Interviewer: How does an antibody grip a surface where small nonpolar patches lie among charged side chains and exposed backbone? The target is uracil phosphoribosyltransferase from Candidatus Uhrbacteria: MSITVSQHPIVRTALTHLRDKKTTPEVFRRELHRLSQVLAVDATQHLVIDGYSVQTPLAKAPGFELSGQQALIPIMRAGSGMLAAFLGFLPNAYVWHMTMSRNEETLEPEFHGSKVPAKIAPNIDTCFILDPMLATGGSACLAIDYVKKAGAERIVFVGVLGAPEGAARLQNAHPDVPIIIGAMDERLNEHGYIMPGLGDAGDRLFPTT

The starting antibody Fv is: VH: QVQLQESGPGLVKPSETLSLTCTVSGFSISSYNIHWVRQAPGKGLEWLGVIYSSGVTRYNTPFTSRLTISVDTSKNQFSLKLSSVTAADTAVYYCAREDGMAFDHWGQGTLVTVSS VL: EIVLTQSPDFQSVTPKEKVTITCRASQSVYNILHWYQQKPDQSPKLLIKHASTLESGIPSRFSGSGSGTDFTLTINSLEAEDAATYYCQQSFKLLPTFGQGTKLEIK

Predicted structure:
């Protein structure tokens, strides 16, 4: 299993707007949604389908339905900016928010809570972890560990930007989890930020100053 | 002071199980991944496997059926077991700590000879 | 599996000279490539991480460069204590792999 870096023109052009420091929060939200729709197409290729026969007005034809149900797990705050795009494809998906922050001294994630059930029902076929920023990989790994402990079998990670450091960490710790990102940036800086990056996605989506 | 030290028997008979311990100090084992690497005499480095801070293990492909890596958090010890050994398993065995994807601290290594 | 090929396998060098060792990856590892030094009867020692970041306590005569598939370790002015075997290692993709090693000897 490998990392998919989107080459879609919409992803590349929308990402340019997300990077631009002059982009207003309204435009940032709109462009993140647009970019996330394209990433959702890529991510949902990992869904499992079951066959059945369907009767058209003229003949029997092969048909398909999604196997089981799906869950969307946004890592708050920034992951919520991707959520509406995924719900557009999976309107009946469960939404299990997960709250984490990063200790800025150690760069390690700190877990603050989640709506993921203690035991995920076996009919949940696929869980999508949504986080725009795959920086150190710590939050992604912690989230995946958490949902695996709860019994999830099929997990897909979706982000907007990755750094090679975080992508490698995630890929090596969880080689069974496909990683879909909008771009692979150059590196992390000494503070664990993706360079050239786009700043703090949470603050750009949801300004507090 | 970060330290890792491998220990175990220096001689193992063919077909038996090689069992090694890596005792660590100077860091929290819950925050770091531990790798095992070996080096046959006069040869290069061969990665064997890892145990992540989460408890998840991953093994190099030729060893998936014979290798077990585990941790005892109460003793600050990691263990390696390699079953059904042959002379090809004669090597110096290292444990190493991973930080930032690189192996920043290594134990001194312990030579294990497989001979009847 | 990502294969790392080092060049040269062996080099006999004069003190104070500049030494260059290369590592070529069979596919891109971005900047997730590391260099280790191993002296006889010792464990490996991390010199450089992430292609170019010098590990704390390593002399500034060591440097690394490259990204993607082509990487270089440079020893700017060789010291006698630098006689060792040098390994590159990628950890971008499971399984982590090492180059075959480059042995440096002093003339």
């Amino acid at each position: 299993m490998s990392i998919t870096v989107s080459q879609h023109p919409i992803v590349r052009t929308a990402l340019t707007h997300l990077r631009d420091k002059k982009t207003t929060p309204e435009v940032f939200r709109r462009e993140l949604h647009r970019l996330s729709q394209v990433l959702a197409v890529d991510a949902t290729q990992h869904l499992v389908i079951d066959g059945y026969s369907v009767q058209t007005p003229l003949a029997k034809a092969p048909g398909f339905e999604l196997s089981g149900q799906q869950a969307l797990i946004p890592i708050m705050r920034a992951g919520s900016g991707m959520l509406a795009a995924f719900l557009g494809f999976l309107p009946n998906a469960y939404v299990w928010h997960m709250t984490m922050s990063r200790n800025e001294e150690t760069l390690e994630p700190e877990f603050h809570g989640s709506k993921v059930p203690a035991k995920i029902a076996p009919n949940i076929d696929t869980c999508f972890i949504l986080d725009p920023m795959l920086a150190t990989g710590g939050s992604a790994c912690l989230a995946i560990d958490y949902v695996k402990k709860a019994g999830a079998e099929r997990i897909v990670f979706v982000g907007v930007l990755g750094a090679p450091e975080g992508a490698a960490r995630l890929q090596n710790a969880h080689p069974d989890v496909p990683i879909i990102i909008g771009a692979m940036d150059e590196r992390l800086n000494e503070h664990g930020y993706i360079m050239p990056g786009l700043g703090d996605a949470g603050d750009r989506l949801f300004p507090t100053t | 002071q970060v330290q890792l030290q491998e220990s175990g028997p220096g001689l193992v008979k063919p077909s038996e199980t090689l069992s090694l311990t890596c005792t660590v100090s100077g860091f929290s084992i819950s925050s770091y991944n531990i790798h095992w690497v070996r080096q046959a005499p006069g040869k290069g480095l061969e990665w064997l496997g890892v145990i992540y801070s989460s408890g998840v293990t991953r093994y190099n492909t030729p060893f998936t059926s014979r290798l077990t890596i585990s941790v005892d958090t109460s003793k600050n010890q990691f263990s390696l077991k390699l079953s059904s050994v042959t002379a090809a398993d004669t090597a110096v065995y290292y444990c190493a700590r991973e930080d930032g994807m690189a192996f920043d601290h290594w134990g001194q290594g312990t030579l294990v000879t497989v001979s009847s | 599996e990502i294969v790392l090929t080092q060049s040269p396998d062996f080099q006999s060098v004069t003190p104070k000279e500049k030494v260059t060792i290369t590592c070529r990856a069979s596919q891109s590892v971005y900047n997730i490539l590391h260099w280790y030094q191993q002296k006889p009867d010792q464990s490996p020692k991390l010199l450089i991480k992430h292609a170019s970041t010098l590990e704390s306590g390593i002399p500034s005569r060591f440097s690394g460069s490259g990204s993607g598939t082509d990487f270089t370790l440079t020893i700017n002015s060789l010291e006698a204590e630098d006689a060792a075997t040098y390994y590159c290692q990628q950890s971008f993709k499971l399984l982590p792999t090492f180059g075959q090693g480059t042995k440096l000897e002093i003339k």

Designer: It has to cover those patches while accommodating their polar neighbors. The site centers on a target helix spanning Pro164 to Ala173, flanked by strands and loops. Antibody residues are marked VH or VL and numbered sequentially along each chain; all others belong to the target. Every structure, and every gain or loss in binding, is computed rather than measured. Each step is compared with the reference, the best design so far.

Interviewer: What does VL p.Leu94Ser do?

Designer: It is predicted to destabilize the complex. In CDR-L3, the leucine rests against Asn172 and Pro175 while its backbone hydrogen-bonds to Asn172. Serine yields no reliable pose, so lost nonpolar coverage is only a plausible explanation. Leucine stays.

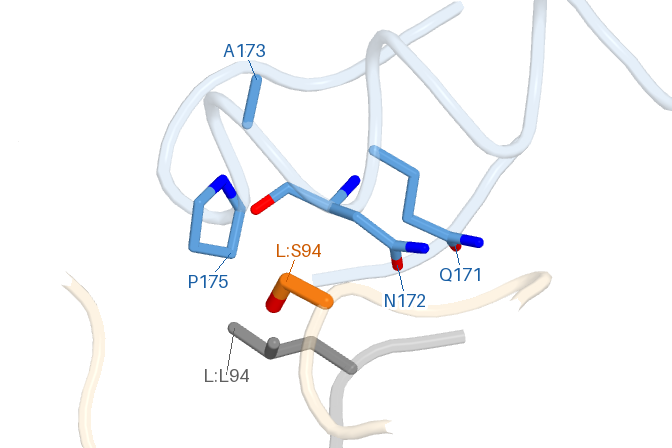
VL p.Leu94Ser is overlaid near target Asn172 and Pro175, with the old side chain gray, the new one orange and target residues blue. Only one of the repeated predictions is pictured each time, with dashes for its possible hydrogen bonds; the text goes by what most predictions agree on, which may be fewer bonds.

Interviewer: And VL p.Tyr30Asn, in CDR-L1?

Designer: This mutation is computed to be unfavorable. Tyrosine lies against Pro164 and Met184, nonpolar partners that a small amide would probably cover poorly. The variant cannot be placed with confidence, and the starting design remains the reference.

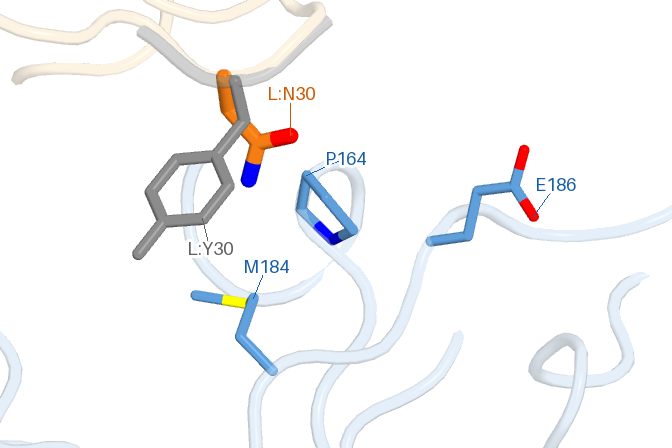
VL p.Tyr30Asn is overlaid near target Pro164, Met184 and Glu186.

Interviewer: What about its neighbor, VL p.Asn31Arg?

Designer: That variant is predicted to bind much more tightly and becomes the reference. Asparagine only grazes Pro164, Glu165, Glu186 and Arg187, whereas arginine settles against Pro164 and Arg187. This brings two positive charges close together, but the longer side chain's packing apparently outweighs any repulsion.

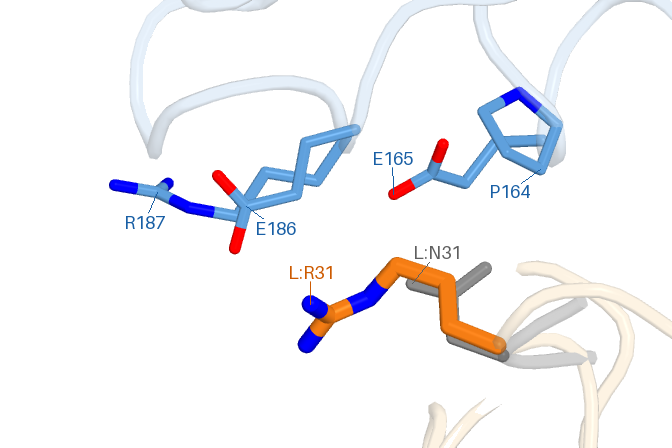
VL p.Asn31Arg is shown with target Pro164, Glu165, Glu186 and Arg187.

Interviewer: How does VH p.Met101Leu fare?

Designer: It is predicted to stabilize the complex greatly and is carried forward too. This CDR-H3 methionine contacts Ala168, Arg169 and Asn172; leucine meets Glu165 and Ala168. A branched, less flexible side chain may fit this part of the helix better and give up less freedom on binding.

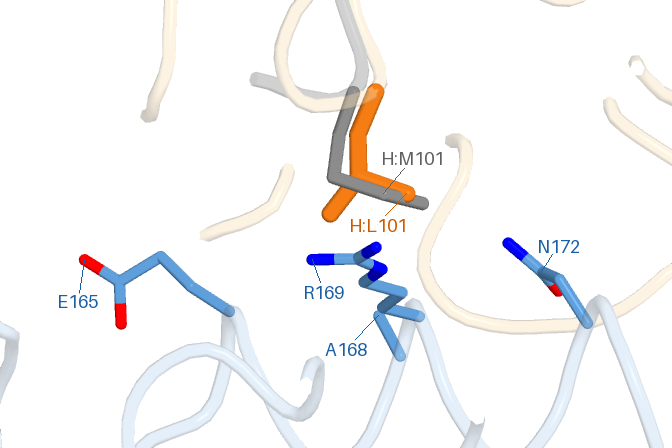
VH p.Met101Leu is shown with target Glu165, Ala168, Arg169 and Asn172.

Interviewer: And VH p.Leu101Phe at the same position?

Designer: The step is computed to be strongly unfavorable, so leucine stays. Phenylalanine keeps Glu165 and Ala168 and adds Arg169, but VL Ile32 loses its contact with Ala168. The ring may crowd the spot where the two antibody chains meet the helix. Touching more residues need not mean fitting better.

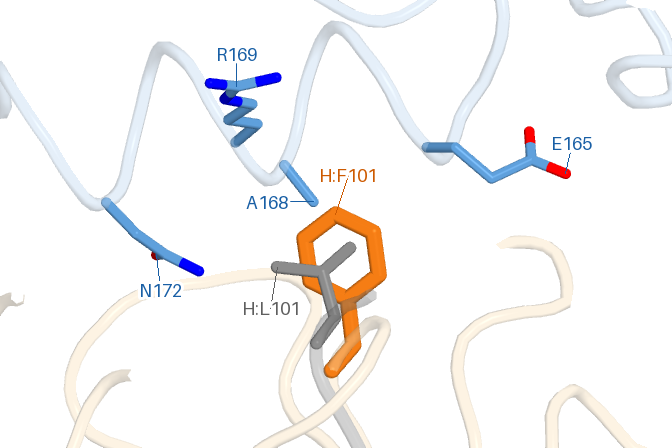
VH p.Leu101Phe appears beside target Glu165, Ala168, Arg169 and Asn172.

Interviewer: What happens with VL p.Phe92Val?

Designer: The variant is predicted to bind far more weakly and is set aside. The CDR-L3 phenylalanine spans Ile3, Ala168 and Met184, linking a strand, the helix and a loop, while its backbone hydrogen-bonds to Gln171. Valine gives no dependable pose. Although hydrophobic, it is probably too short to bridge those partners.

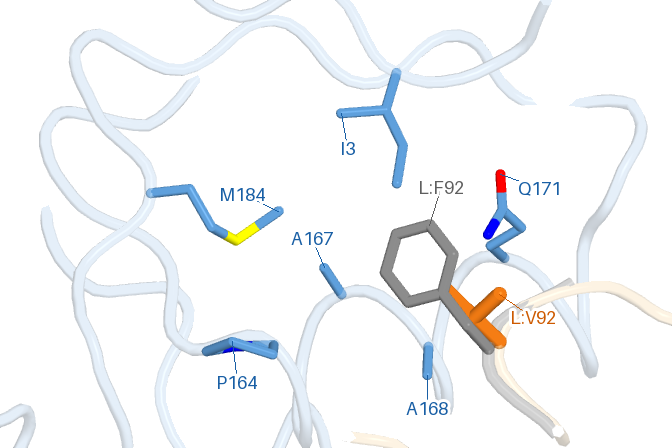
VL p.Phe92Val is overlaid near target Ile3, Ala168, Gln171 and Met184.

Interviewer: How about VL p.Leu94Asn?

Designer: It is computed to be unfavorable, leaving the reference unchanged. Asparagine merely brushes Gln171 and Asn172, giving up leucine's backbone hydrogen bond and its packing against Asn172 and Pro175. VH Arg58 gains a hydrogen bond to the Asn172 backbone, evidently too little compensation. Together with serine, this suggests a preference for a nonpolar side chain here.

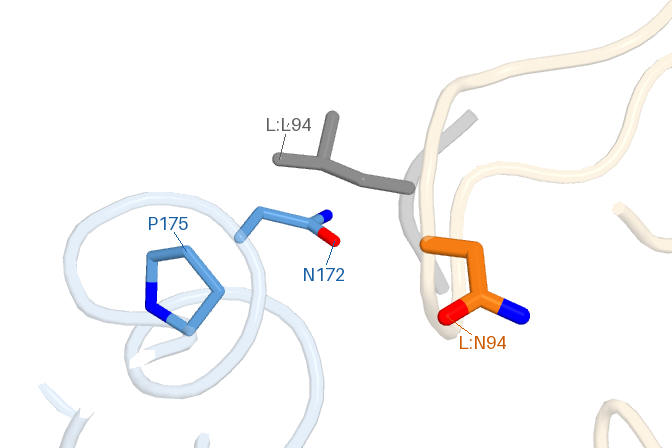
VL p.Leu94Asn is shown with target Asn172 and Pro175.

Interviewer: What does VL p.Tyr30Ile do?

Designer: It is predicted to destabilize the complex markedly, so tyrosine stays. Isoleucine still touches Pro164 and Met184, and its own contacts therefore do not explain the result. However, VL Phe92 loses Met184, hinting that the tyrosine ring helps arrange the surrounding packing.

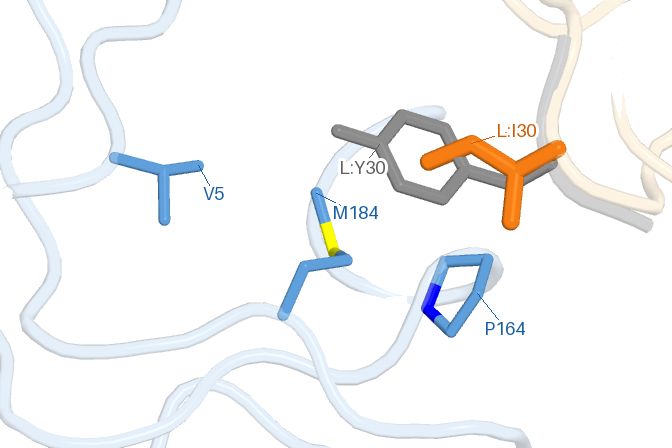
VL p.Tyr30Ile appears beside target Val5, Pro164 and Met184.

Interviewer: And VL p.Ile32Lys?

Designer: This variant is predicted to bind much more weakly and is dropped. The CDR-L1 isoleucine sits against Pro164, Glu165 and Ala168. Lysine might seem a partner for Glu165, but no trustworthy pose emerges. A long, charged side chain probably suits this close packing poorly.

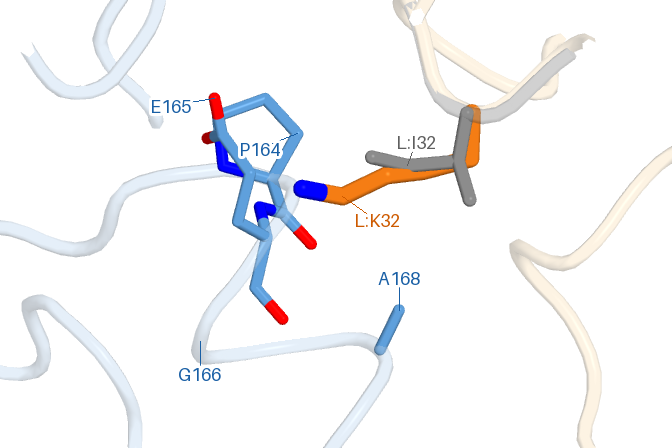
VL p.Ile32Lys is overlaid near target Pro164, Glu165 and Ala168.

Interviewer: What comes of VH p.Tyr52Ala, in CDR-H2?

Designer: It is computed to be highly unfavorable, and tyrosine is retained. Tyrosine hydrogen-bonds to the Asn172 backbone and leans on Ala173, while alanine makes no lasting contact. Elsewhere, VL Ile32 loses Ala168, VL Ser91 loses its backbone hydrogen bond to Asn172, and VL Phe92 trades Ile3 for Pro164. The tyrosine seems to help position both chains.

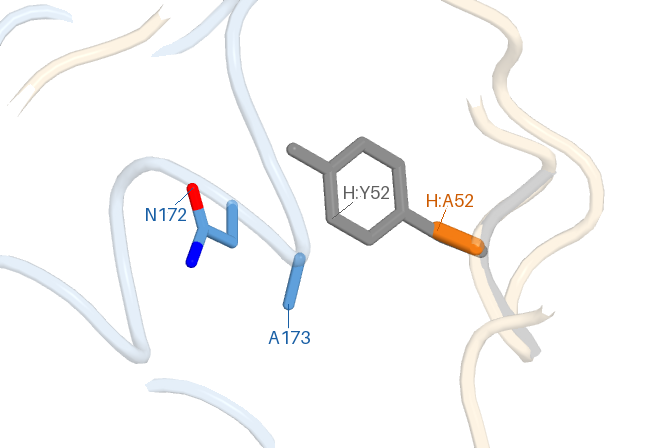
VH p.Tyr52Ala is shown near target Asn172 and Ala173, with the old binder laid onto the new pose.

Interviewer: And VL p.Phe92Tyr?

Designer: That mutation is predicted to destabilize the complex severely and is not kept. The pose shifts, and tyrosine holds none of phenylalanine's contacts with Ile3, Ala168, Gln171 or Met184. VL Lys93 also loses its packing against Gln171, as does VL Leu94 against Asn172. The added hydroxyl may lack room or a polar partner in this patch.

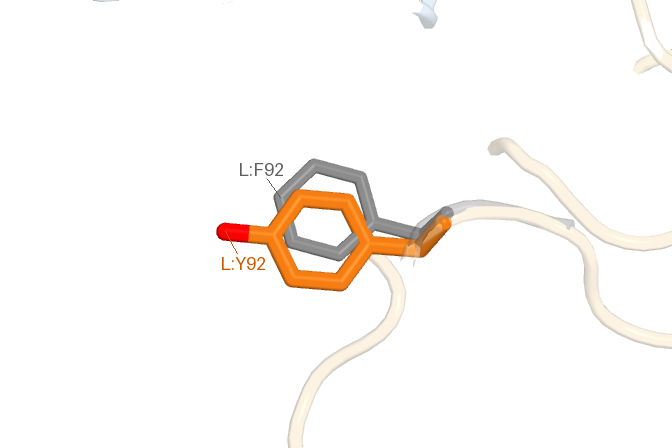
VL p.Phe92Tyr is shown with the old binder laid onto the new pose.

Interviewer: How does VL p.Ile32Gly compare with the reference?

Designer: It is computed to be very unfavorable, so isoleucine stays. Glycine has no side chain to cover Pro164, Glu165 and Ala168, and it may also loosen the loop. With the variant's placement uncertain, those explanations cannot be separated.

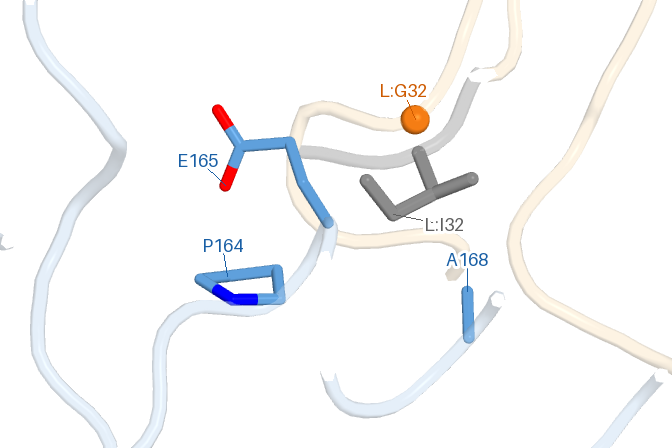
VL p.Ile32Gly is shown with target Pro164, Glu165 and Ala168.

Interviewer: What about VH p.Arg58Phe?

Designer: The variant is predicted to bind more tightly and becomes the reference. In the starting design, this CDR-H2 arginine has a salt bridge to Asp176 and a hydrogen bond to the Ala173 backbone, and lies near the like-charged Lys148. Going into this step, it retains only its packing against Pro175. Phenylalanine has the same partner, so the contacts alone do not explain the gain. An aromatic face may simply suit the proline ring better.

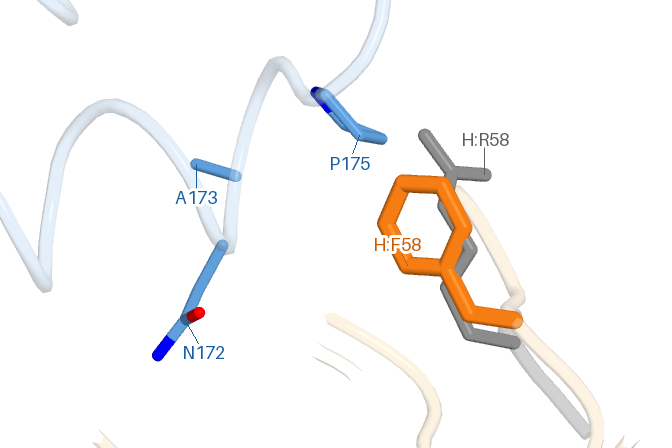
VH p.Arg58Phe appears beside target Asn172, Ala173 and Pro175.

Interviewer: What does VL p.Phe92Asp do?

Designer: It is predicted to destabilize the complex greatly, and phenylalanine remains. No reliable pose is found. Aspartate removes the ring and offers a charge to Ile3, Ala168 and Met184, which presumably cannot repay the cost of stripping away its water.

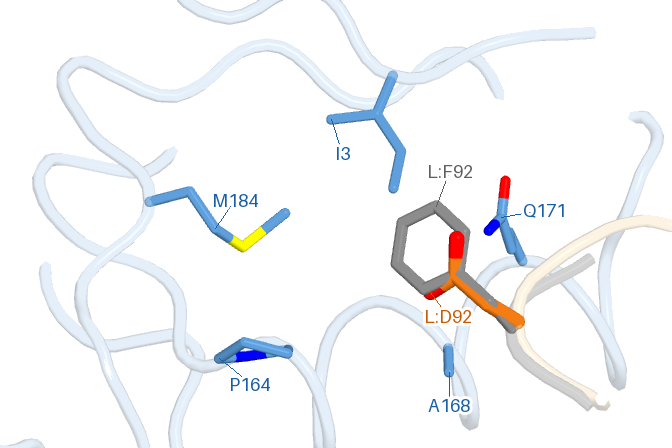
VL p.Phe92Asp is overlaid near target Ile3, Ala168, Gln171 and Met184.

Interviewer: And VL p.Ile32Gln?

Designer: This variant is predicted to bind far more weakly, so the reference stands. Its pose is uncertain, but glutamine probably cannot reproduce isoleucine's compact fit against Pro164, Glu165 and Ala168. Since glutamine and glycine are neutral, charge alone cannot explain this position's sensitivity.

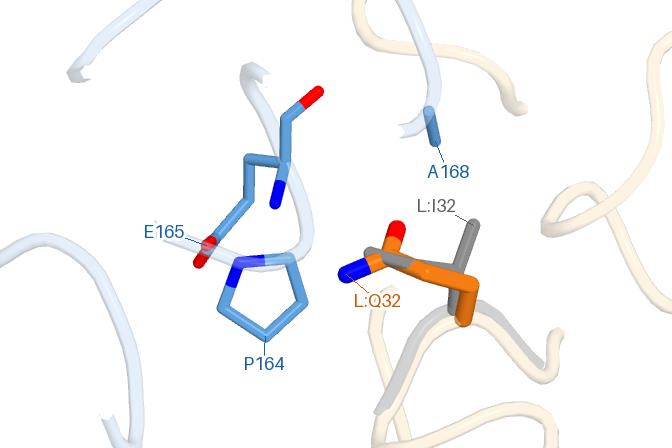
VL p.Ile32Gln is overlaid near target Pro164, Glu165 and Ala168.

Interviewer: Which design ranks highest overall?

Designer: The one carrying VL p.Asn31Arg + VH p.Met101Leu + VH p.Arg58Phe, which is predicted to bind much more tightly than the start and has a confidently modelled interface. Its sequence is: VH: QVQLQESGPGLVKPSETLSLTCTVSGFSISSYNIHWVRQAPGKGLEWLGVIYSSGVTFYNTPFTSRLTISVDTSKNQFSLKLSSVTAADTAVYYCAREDGLAFDHWGQGTLVTVSS VL: EIVLTQSPDFQSVTPKEKVTITCRASQSVYRILHWYQQKPDQSPKLLIKHASTLESGIPSRFSGSGSGTDFTLTINSLEAEDAATYYCQQSFKLLPTFGQGTKLEIK

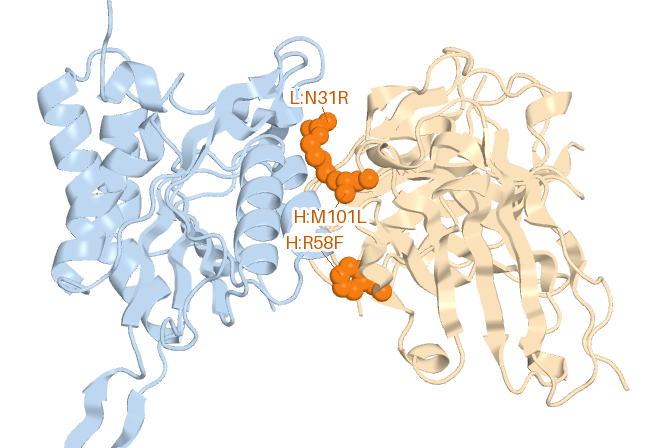
The whole final complex shows the target in pale blue and the binder in pale orange, with side chains that differ from the start as orange spheres.

Interviewer: What does this target want from a binder?

Designer: The predictions favor closely fitted nonpolar side chains along the helix. VL Phe92 bridges Ile3, Ala168 and Met184, while branched VL Ile32 and VH Leu101 share Glu165 and Ala168. At one end, they favor aromatic VL Tyr30 over Pro164 and Met184, with long VL Arg31 reaching Pro164 and Arg187. At the other, they favor nonpolar VL Leu94 and VH Phe58 around Pro175.

The modelled hydrogen bonds involve backbone. VH Tyr52 reaches the main chain of Asn172, the backbones of VL Ser91 and VL Leu94 also engage Asn172, and that of VL Phe92 engages Gln171.

The predictions argue against putting polar groups at VL positions 32, 92 or 94, and against shrinking the aromatics at VL 30, VL 92 or VH 52. Hydrophobicity alone is not enough, as isoleucine at VL 30 and phenylalanine at VH 101 illustrate. The favored side chain fits its own patch while leaving its neighbors' contacts intact.